# Mutations in a nanobody modeled against a DUF2384 domain-containing protein

## The starting design

The starting design was a 115-residue nanobody (VHH), modeled with all three CDR loops against a DUF2384 domain-containing protein from an Acidiferrobacteraceae bacterium. Nothing was measured in a laboratory: every structure and every outcome was a computational prediction.

Target sequence: MHYISVESCRSPEQLTRAVLQVSEMLGMYRAELARVLGLQCGDIGTLLNDKQYLKPDTEAWQQARSFIDFYQILYKRMDGKEPEICHWLRSDNADLKGVPLLLMVDDGQLPRVRQYLLKQTRSSQ

Starting nanobody: EVQLVESGGGLVQTGDSLRLSCAASGSISSLFVGAWFRQAPGKQRELVARVGFRGSTDYADFAKVRFTISRDTAKQTVYLQMSSLRPEDTAVYYCAVEFLPNEYWGQGTQVTVSS

Here is the predicted structure of the unmutated complex.
């Protein structure tokens, strides 16, 4: 699993590549990524083709940047270990009162899950 | 670690075809960028063809008609189909693969086109 920083995602092309690659590394379906970004599954298909990139000043852009930052935090916490990252995402979390991936996908709670990790990273460092 | 292995080079005659292959060892993104470069003796390395992370292709002017780049994401392989080869195509051909955050290069394969 590869480290990707939100600072390396300054252009529409860079952010689109990062989001798609991070989604692949996390084993997410198109529908799951679409829900995280506030998009439709067909919009992910458009991003996968040469038709368009994520556009600055949109909700999807802000969600995409937050998603990369969340991955970056989780990557550092788990020392880039794919089994631990993927397990954490899919395991019930008592503090969050749910499964982190499902909270992000079904309940639109990326900001809450990200904030939880920021607090946890401070205590585990 | 990702390593790239080029194959398919060799000695051929003017007008012949060759297919270069570049296979990645190790896990890579299915959204990788693939490219072929070449370097003739005493010349700078130059782009031949590129296939973008969404599959779009771009070619140097000398390659637009005679060469075709492609990739097989399941096999983690980049191809360069070269046809109507000319002596000026004689060079070491290098494969490059990029996926965030890294770029990887092969060791090169010699293509020699005799008249």
């Amino acid at each position: 699993m590869h480290y990707i920083s939100v600072e390396s995602c300054r252009s529409p092309e860079q952010l689109t590549r990062a989001v798609l690659q991070v989604s692949e590394m996390l084993g997410m379906y198109r529908a799951e990524l679409a829900r995280v970004l506030g998009l439709q599954c067909g919009d992910i298909g458009t991003l996968l083709n040469d038709k368009q990139y994520l556009k600055p000043d949109t909700e999807a852009w802000q969600q995409a940047r937050s998603f990369i930052d969340f991955y970056q935090i989780l990557y550092k916490r788990m020392d880039g270990k794919e089994p631990e990252i993927c397990h954490w995402l899919r395991s019930d979390n008592a503090d969050l009162k749910g499964v982190p991936l499902l909270l992000m996908v079904d309940d639109g709670q990326l900001p809450r899950v990200r904030q939880y990790l920021l607090k946890q990273t401070r205590s585990s460092q | 670690e990702v390593q790239l292995v080029e194959s398919g080079g060799g000695l051929v005659q003017t007008g012949d075809s060759l297919r270069l292959s570049c296979a990645a060892s190790g896990s890579i993104s299915s959204l990788f960028v693939g490219a072929w470069f070449r370097q003739a003796p005493g010349k700078q390395r130059e782009l031949v063809a590129r296939v973008g992370f969404r599959g779009s292709t771009d070619y140097a002017d000398f390659a637009k008609v005679r060469f075709t780049i492609s990739r097989d994401t399941a096999k983690q392989t980049v191809y360069l189909q070269m046809s109507s080869l000319r002596p000026e195509d004689t060079a070491v051909y290098y494969c490059a693969v990029e996926f965030l955050p890294n770029e990887y290069w092969g060791q090169g394969t010699q293509v020699t086109v005799s008249s």

Numbering is sequential along each chain and follows no antibody scheme. All mutations were in the nanobody.

Much of the interface lay along a target helix carrying R17, A18, L20, Q21 and E24. In CDR1, S29 and S30 hydrogen-bonded to target E24, and L31 rested on target L20. In CDR2, F53 lay against target R17, while R54 reached across target residues 47 to 53. In CDR3, E98 formed a salt bridge with target R17, and F99, L100 and P101 covered the helix and the target's N-terminal residues. This design served as the current lead when the trials began.

## Trial 1: L31N and F99D

Under L31N and F99D, predicted binding was far worse than for the current lead. In CDR1, L31 had packed on target L20, and in CDR3, F99 had lain against target H2 and Q21. The variant gave no reliable pose. Replacing nonpolar side chains with small polar ones probably cost packing, although the two effects could not be separated.

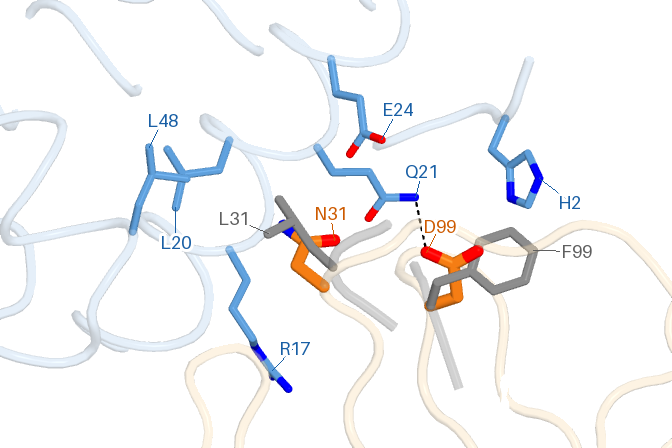
L31N and F99D near target H2, L20 and Q21, with old side chains in gray, new ones in orange and target residues in blue. In every panel, a dashed line is a polar contact in that particular model; the text counts only contacts that most of the models share.

## Trial 2: S30G and F99K

Against the current lead, the S30G and F99K variant was predicted to bind far more weakly. S30 had hydrogen-bonded to target E24 through both backbone and side chain. Glycine lacks the hydroxyl, and lysine puts a flexible, charged chain in place of the F99 ring. Either could have mattered, and the model could not place the variant with confidence.

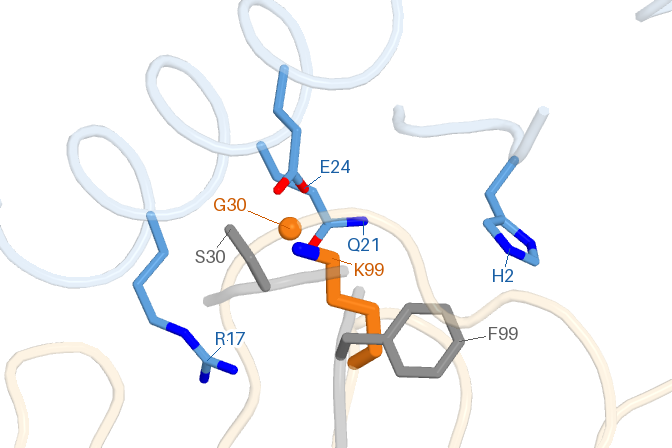
S30G and F99K laid onto the earlier design's pose, with target H2, R17, Q21 and E24.

## Trial 3: S29K

With S29K, the modeled nanobody held the target far less firmly. This CDR1 serine had sat against target Q21 and hydrogen-bonded to target E24. A lysine might seem suited to a nearby glutamate, but no dependable pose emerged, suggesting that a short hydrogen-bonding group fitted this spot better than a long, charged one.

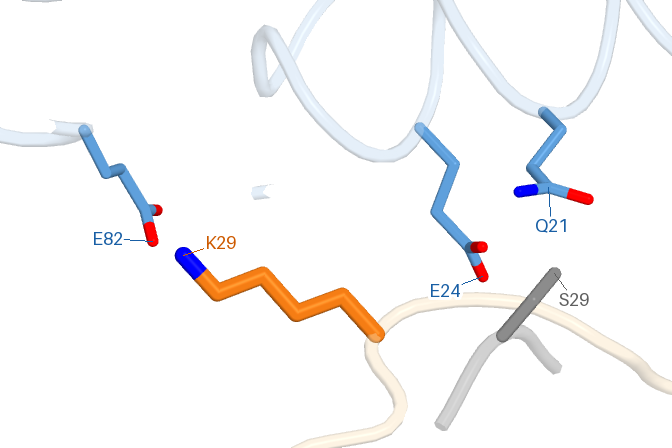
S29K laid onto the earlier design's pose, with target Q21, E24 and E82.

## Trial 4: R54L

When R54L was modeled, the complex was destabilized. In CDR2, R54 had formed a salt bridge with target D50 and hydrogen bonds to target Y53 and the backbone of target L47 and Q52. Leucine's side chain can make none of these, and in this background apparently nothing compensated. The variant's placement was uncertain.

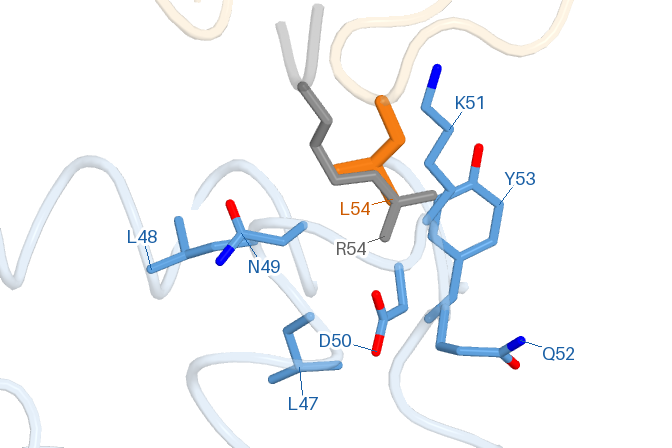
R54L beside target residues L47 through Y53.

## Trial 5: F53Y and F99Y

As for F53Y with F99Y, predicted binding got worse. F53 in CDR2 had packed on target R17, and F99 on target H2 and Q21. Both rings gained a hydroxyl, which can be costly to bury without a partner. With no trustworthy pose, the loss could not be traced to either site.

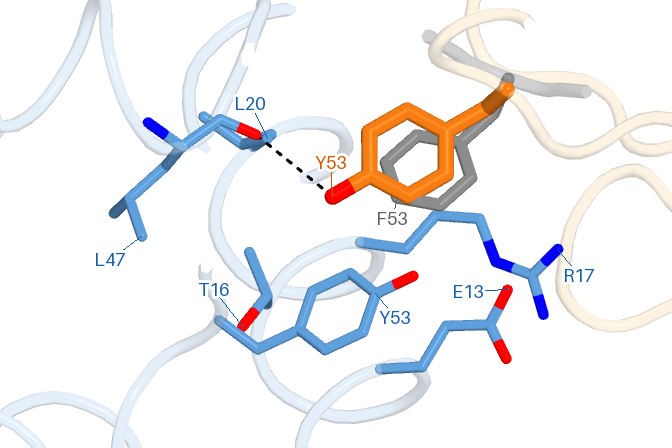
F53Y near target T16, R17, L20 and Y53.

## Trial 6: S27R

Under S27R, predicted binding was far better. In CDR1, S27 had only grazed target H2, whereas the arginine hydrogen-bonded to the backbone of target E24 and packed on target M25. Its length probably let it reach surface that serine could not.

The pose also shifted. Nanobody L31 gained packing and a backbone hydrogen bond with target Q21, and nanobody V33 met target R17. Meanwhile R54 left target L48, F99 left target H2, and L100 left target R17. The S27R variant became the current lead.

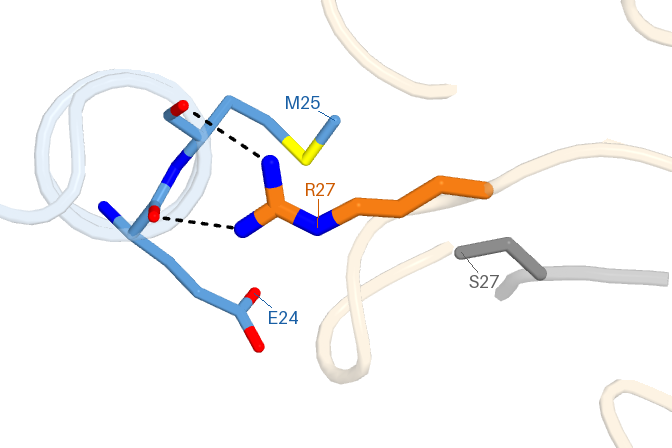
S27R with target E24 and M25.

## Trial 7: L31N

Relative to the new lead, the L31N variant was predicted to bind far more weakly and had no convincing pose. L31 had packed on target L20 and Q21, with its backbone hydrogen-bonded to the latter. Asparagine is similar in size but polar, so the result suggested a need for a hydrophobic partner opposite target L20. This mutation alone might have explained trial 1.

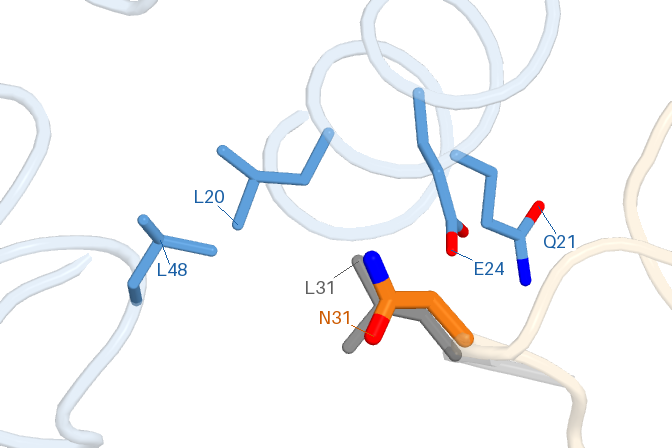
L31N laid onto the earlier design's pose, with target L20, Q21, E24 and L48.

## Trial 8: S30H

With S30H, the nanobody was predicted to hold the target less firmly. The histidine kept the serine's backbone and side-chain hydrogen bonds to target E24 and also packed against it. However, neighboring S29 lost its packing on target Q21, so the larger ring may have disturbed the close fit of CDR1.

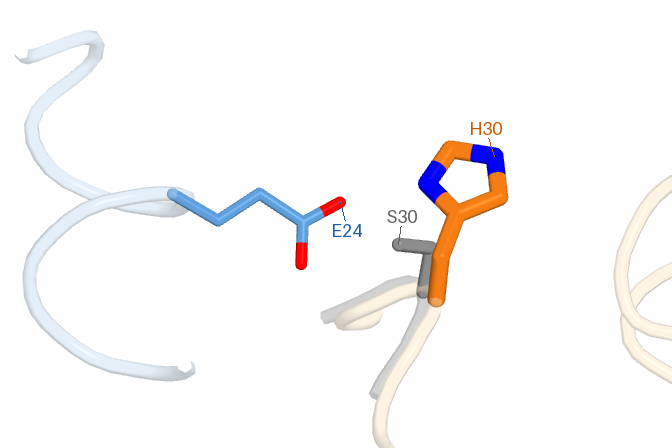
S30H beside target E24.

## Trial 9: L100Y

When L100Y was modeled, the complex was greatly destabilized. In the current lead, this CDR3 leucine nestled against target A18, V22 and I68, and its backbone hydrogen-bonded to target Q21. Tyrosine was probably too bulky or too polar for that nonpolar patch, and no reliable binding mode was found.

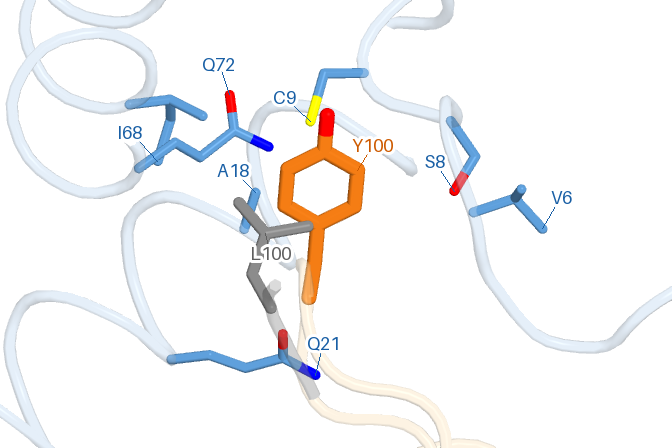
L100Y laid onto the earlier design's pose, with target residues including A18, Q21 and I68.

## Trial 10: R54H and L100Y

For R54H with L100Y, predicted binding got far worse. R54 had hydrogen-bonded to the backbone of target L47 and Q52 and to target Y53, a span that the shorter histidine might not cover. The pose was unresolved, however, and L100Y had caused a large loss by itself, so little could be learned about R54H.

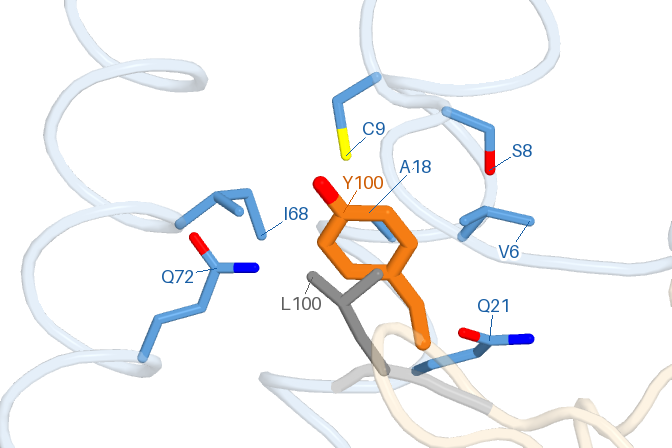
L100Y laid onto the earlier design's pose, near target C9, A18, Q21 and I68.

## Trial 11: F53N and F99I

Under F53N and F99I, computed binding was far worse. F53 had rested on target R17, and F99, in the current lead, on target Q21 and M25. Flat rings stack well against arginine and glutamine side chains, and both rings were removed here. The variant could not be positioned reliably, and neither mutation could be singled out.

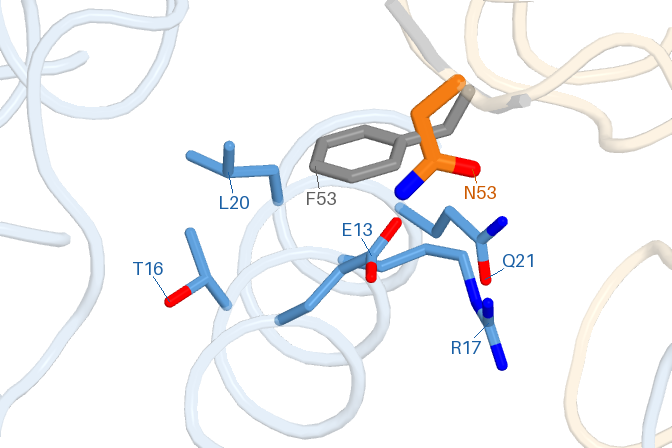
F53N laid onto the earlier design's pose, with target T16, R17, L20 and Q21.

## Trial 12: F99Y

Compared with the current lead, the F99Y variant was predicted to bind far more weakly. The only addition was a hydroxyl on the ring that had packed on target Q21 and M25, yet the pose became uncertain. The site may have had little room or no partner for a polar tip. Every earlier variant that replaced F99 had also lost ground.

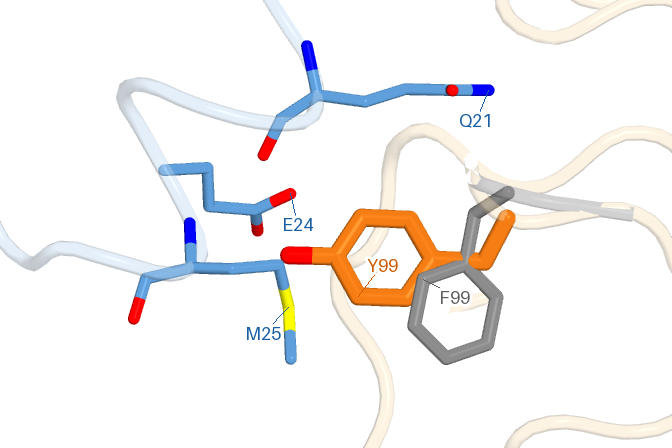
F99Y laid onto the earlier design's pose, with target Q21, E24 and M25.

## Trial 13: A96G

With A96G, the modeled nanobody held the target less firmly. A96, at the base of CDR3, had only brushed target I4, and glycine made no consistent contact. The pose shifted: R54, F99 and L100 regained their starting contacts with target L48, H2 and R17, respectively. R27 lost its hold on target E24 and M25, and L31 lost its backbone hydrogen bond to target Q21. The effect was probably indirect, perhaps through a more flexible CDR3.

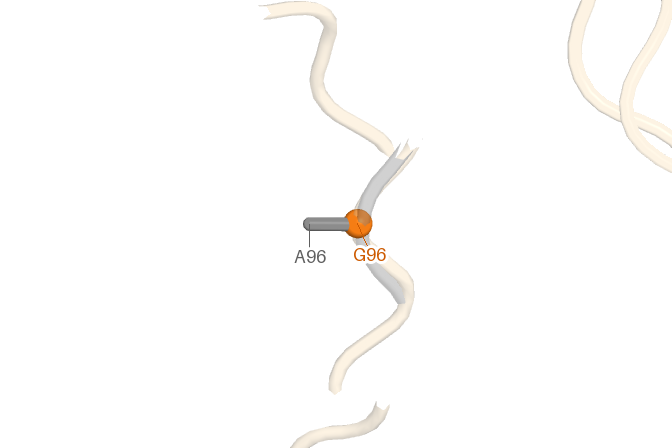
A96G with the old binder laid onto the new pose, where no target residue is close enough to be drawn.

## Trial 14: F53Y

When F53Y was modeled alone, the complex was destabilized. Tyrosine packed on target R17 as phenylalanine had, so the local contacts did not explain the loss. The pose shifted as in trial 13, restoring the same starting contacts while giving up those of R27 and the L31 backbone hydrogen bond. The hydroxyl may have disfavored the current lead's arrangement.

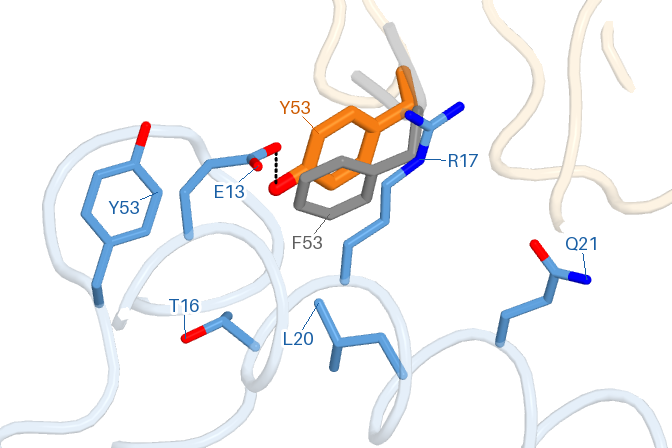
F53Y with target E13, T16, R17, L20, Q21 and Y53.

## Trial 15: I28L and L100E

In the case of I28L with L100E, predicted binding got far worse, and no dependable pose remained. I28 in CDR1 had been only marginally in touch with target M25, whereas L100 had packed on target A18, V22 and I68. A charged glutamate on that nonpolar surface was the likelier cause, although neither mutation was tested alone.

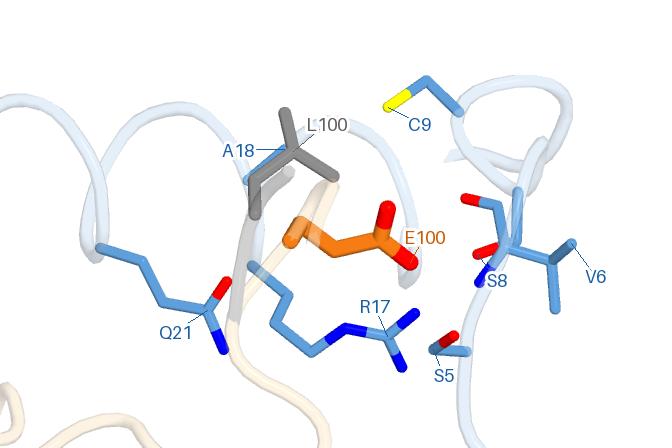
L100E laid onto the earlier design's pose, with target residues including R17, A18 and Q21.

## Trial 16: L100Y and Y104Q

Under L100Y and Y104Q, predicted binding was far worse. Y104 in CDR3 had only skimmed target Y75, and the variant's own contacts could not be determined. The tyrosine at position 100 was enough to account for the result, as in trial 9, leaving the effect of Y104Q unknown.

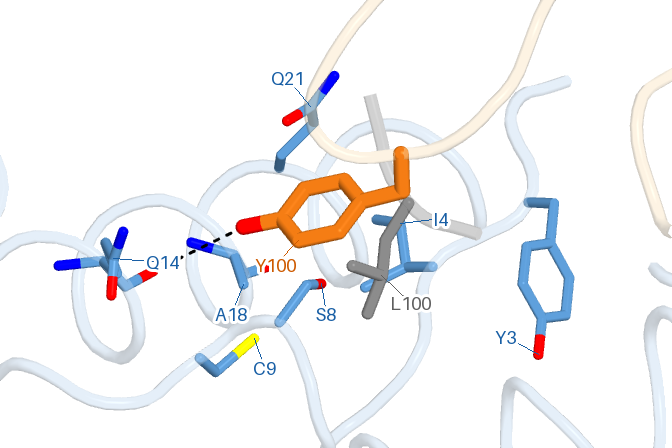
L100Y near target I4, Q14, A18 and Q21.

## Trial 17: F32Y

Set against the current lead, the F32Y variant was predicted to bind more weakly. F32 in CDR1 had made only glancing contact with target Q21, and tyrosine made no lasting contact with the target. So small a change in contacts did not clearly explain the outcome.

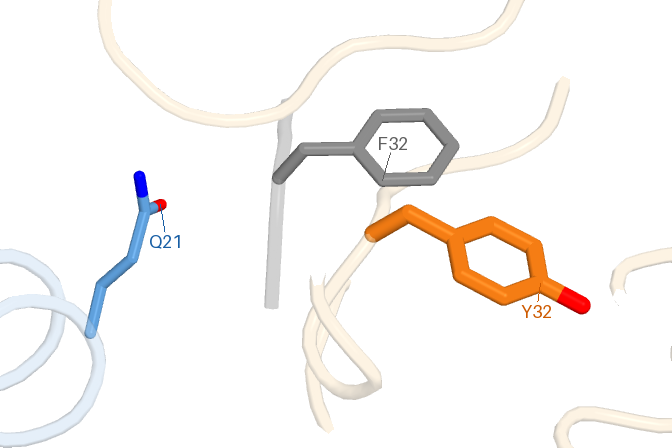
F32Y near target Q21.

## Trial 18: L31F and R54L

With L31F and R54L, the nanobody was predicted to hold the target far more firmly. F31 packed on target L20 and E24, in place of leucine's contacts with target L20 and Q21. L54 gave up the arginine's hydrogen bonds and packed on target K51 and Y53. The pose shifted, and nanobody F53 gained contacts with target T16, L20 and Y53. R27 left target E24 and M25, and V33 left target R17.

Together, F31, F53 and L54 appeared to form a broader hydrophobic face across the target's helix and nearby loop. R54L alone had been unfavorable in the starting design, and L31F was never tested alone, so the gain could be credited only to the pair in this background. The variant, which retained S27R, became the current lead.

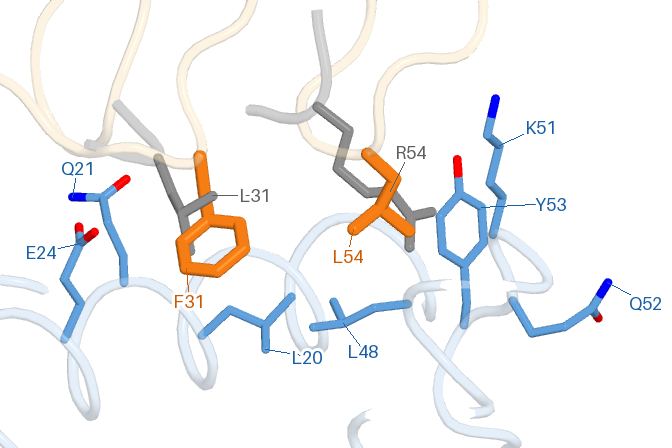
L31F and R54L with target L20, E24, K51 and Y53.

## Trial 19: F31L and L100Q

When F31L and L100Q were modeled, the complex was greatly destabilized, and its pose was no longer reliable. Returning to leucine removed the ring that had covered target L20 and E24. Glutamine introduced a polar amide where L100 now packed on target I4, R17, A18 and Q21. Both changes plausibly weakened packing, but their shares were unknown.

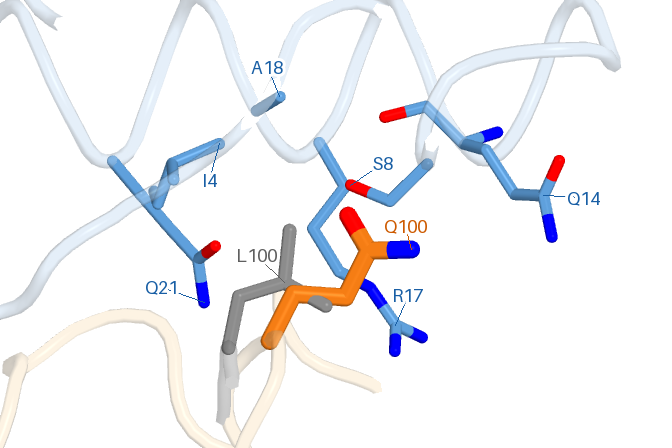
L100Q with target I4, R17, A18 and Q21.

## The best design

The best design came from trial 18 and carried S27R, L31F and R54L. It was predicted to bind far better than the starting nanobody, and its interface was modeled with confidence.

Final nanobody: EVQLVESGGGLVQTGDSLRLSCAASGRISSFFVGAWFRQAPGKQRELVARVGFLGSTDYADFAKVRFTISRDTAKQTVYLQMSSLRPEDTAVYYCAVEFLPNEYWGQGTQVTVSS

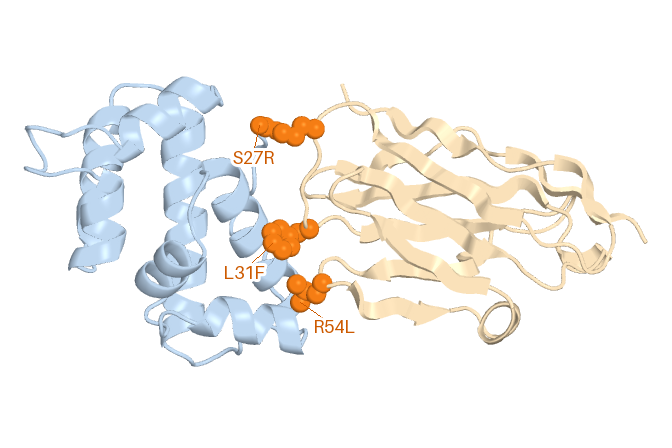
The whole final complex, with the target in pale blue, the nanobody in pale orange and the side chains that differ from the start as orange spheres.

## What the predictions favor against this target

The predictions favored hydrophobic coverage of the target helix from E13 to E24. Nanobody F31 and F53 shared target L20, F53 also covered target E13, T16, R17 and Y53, and L54 extended the packing to target K51. Leucine at position 54 was favored only in the company of F31 and R27. In CDR3, the preferred residues were a leucine at position 100, against target I4 and A18, and a phenylalanine at position 99, which joined P101 on target H2.

Polar contacts complemented this packing. Small serines at positions 29 and 30 hydrogen-bonded to target E24, E98 paired with target R17, and the backbone of L100 bonded to target Q21. A long, basic arginine was favored at position 27, where it finally formed a salt bridge with target E82.

The predictions argued against lysine at position 29, histidine at 30, asparagine at 31 and glycine at 96. Every variant that replaced L100 fared far worse, although only tyrosine was tested there alone. Even an added hydroxyl was disfavored at positions 32, 53 and 99, where the models preferred plain phenylalanine rings.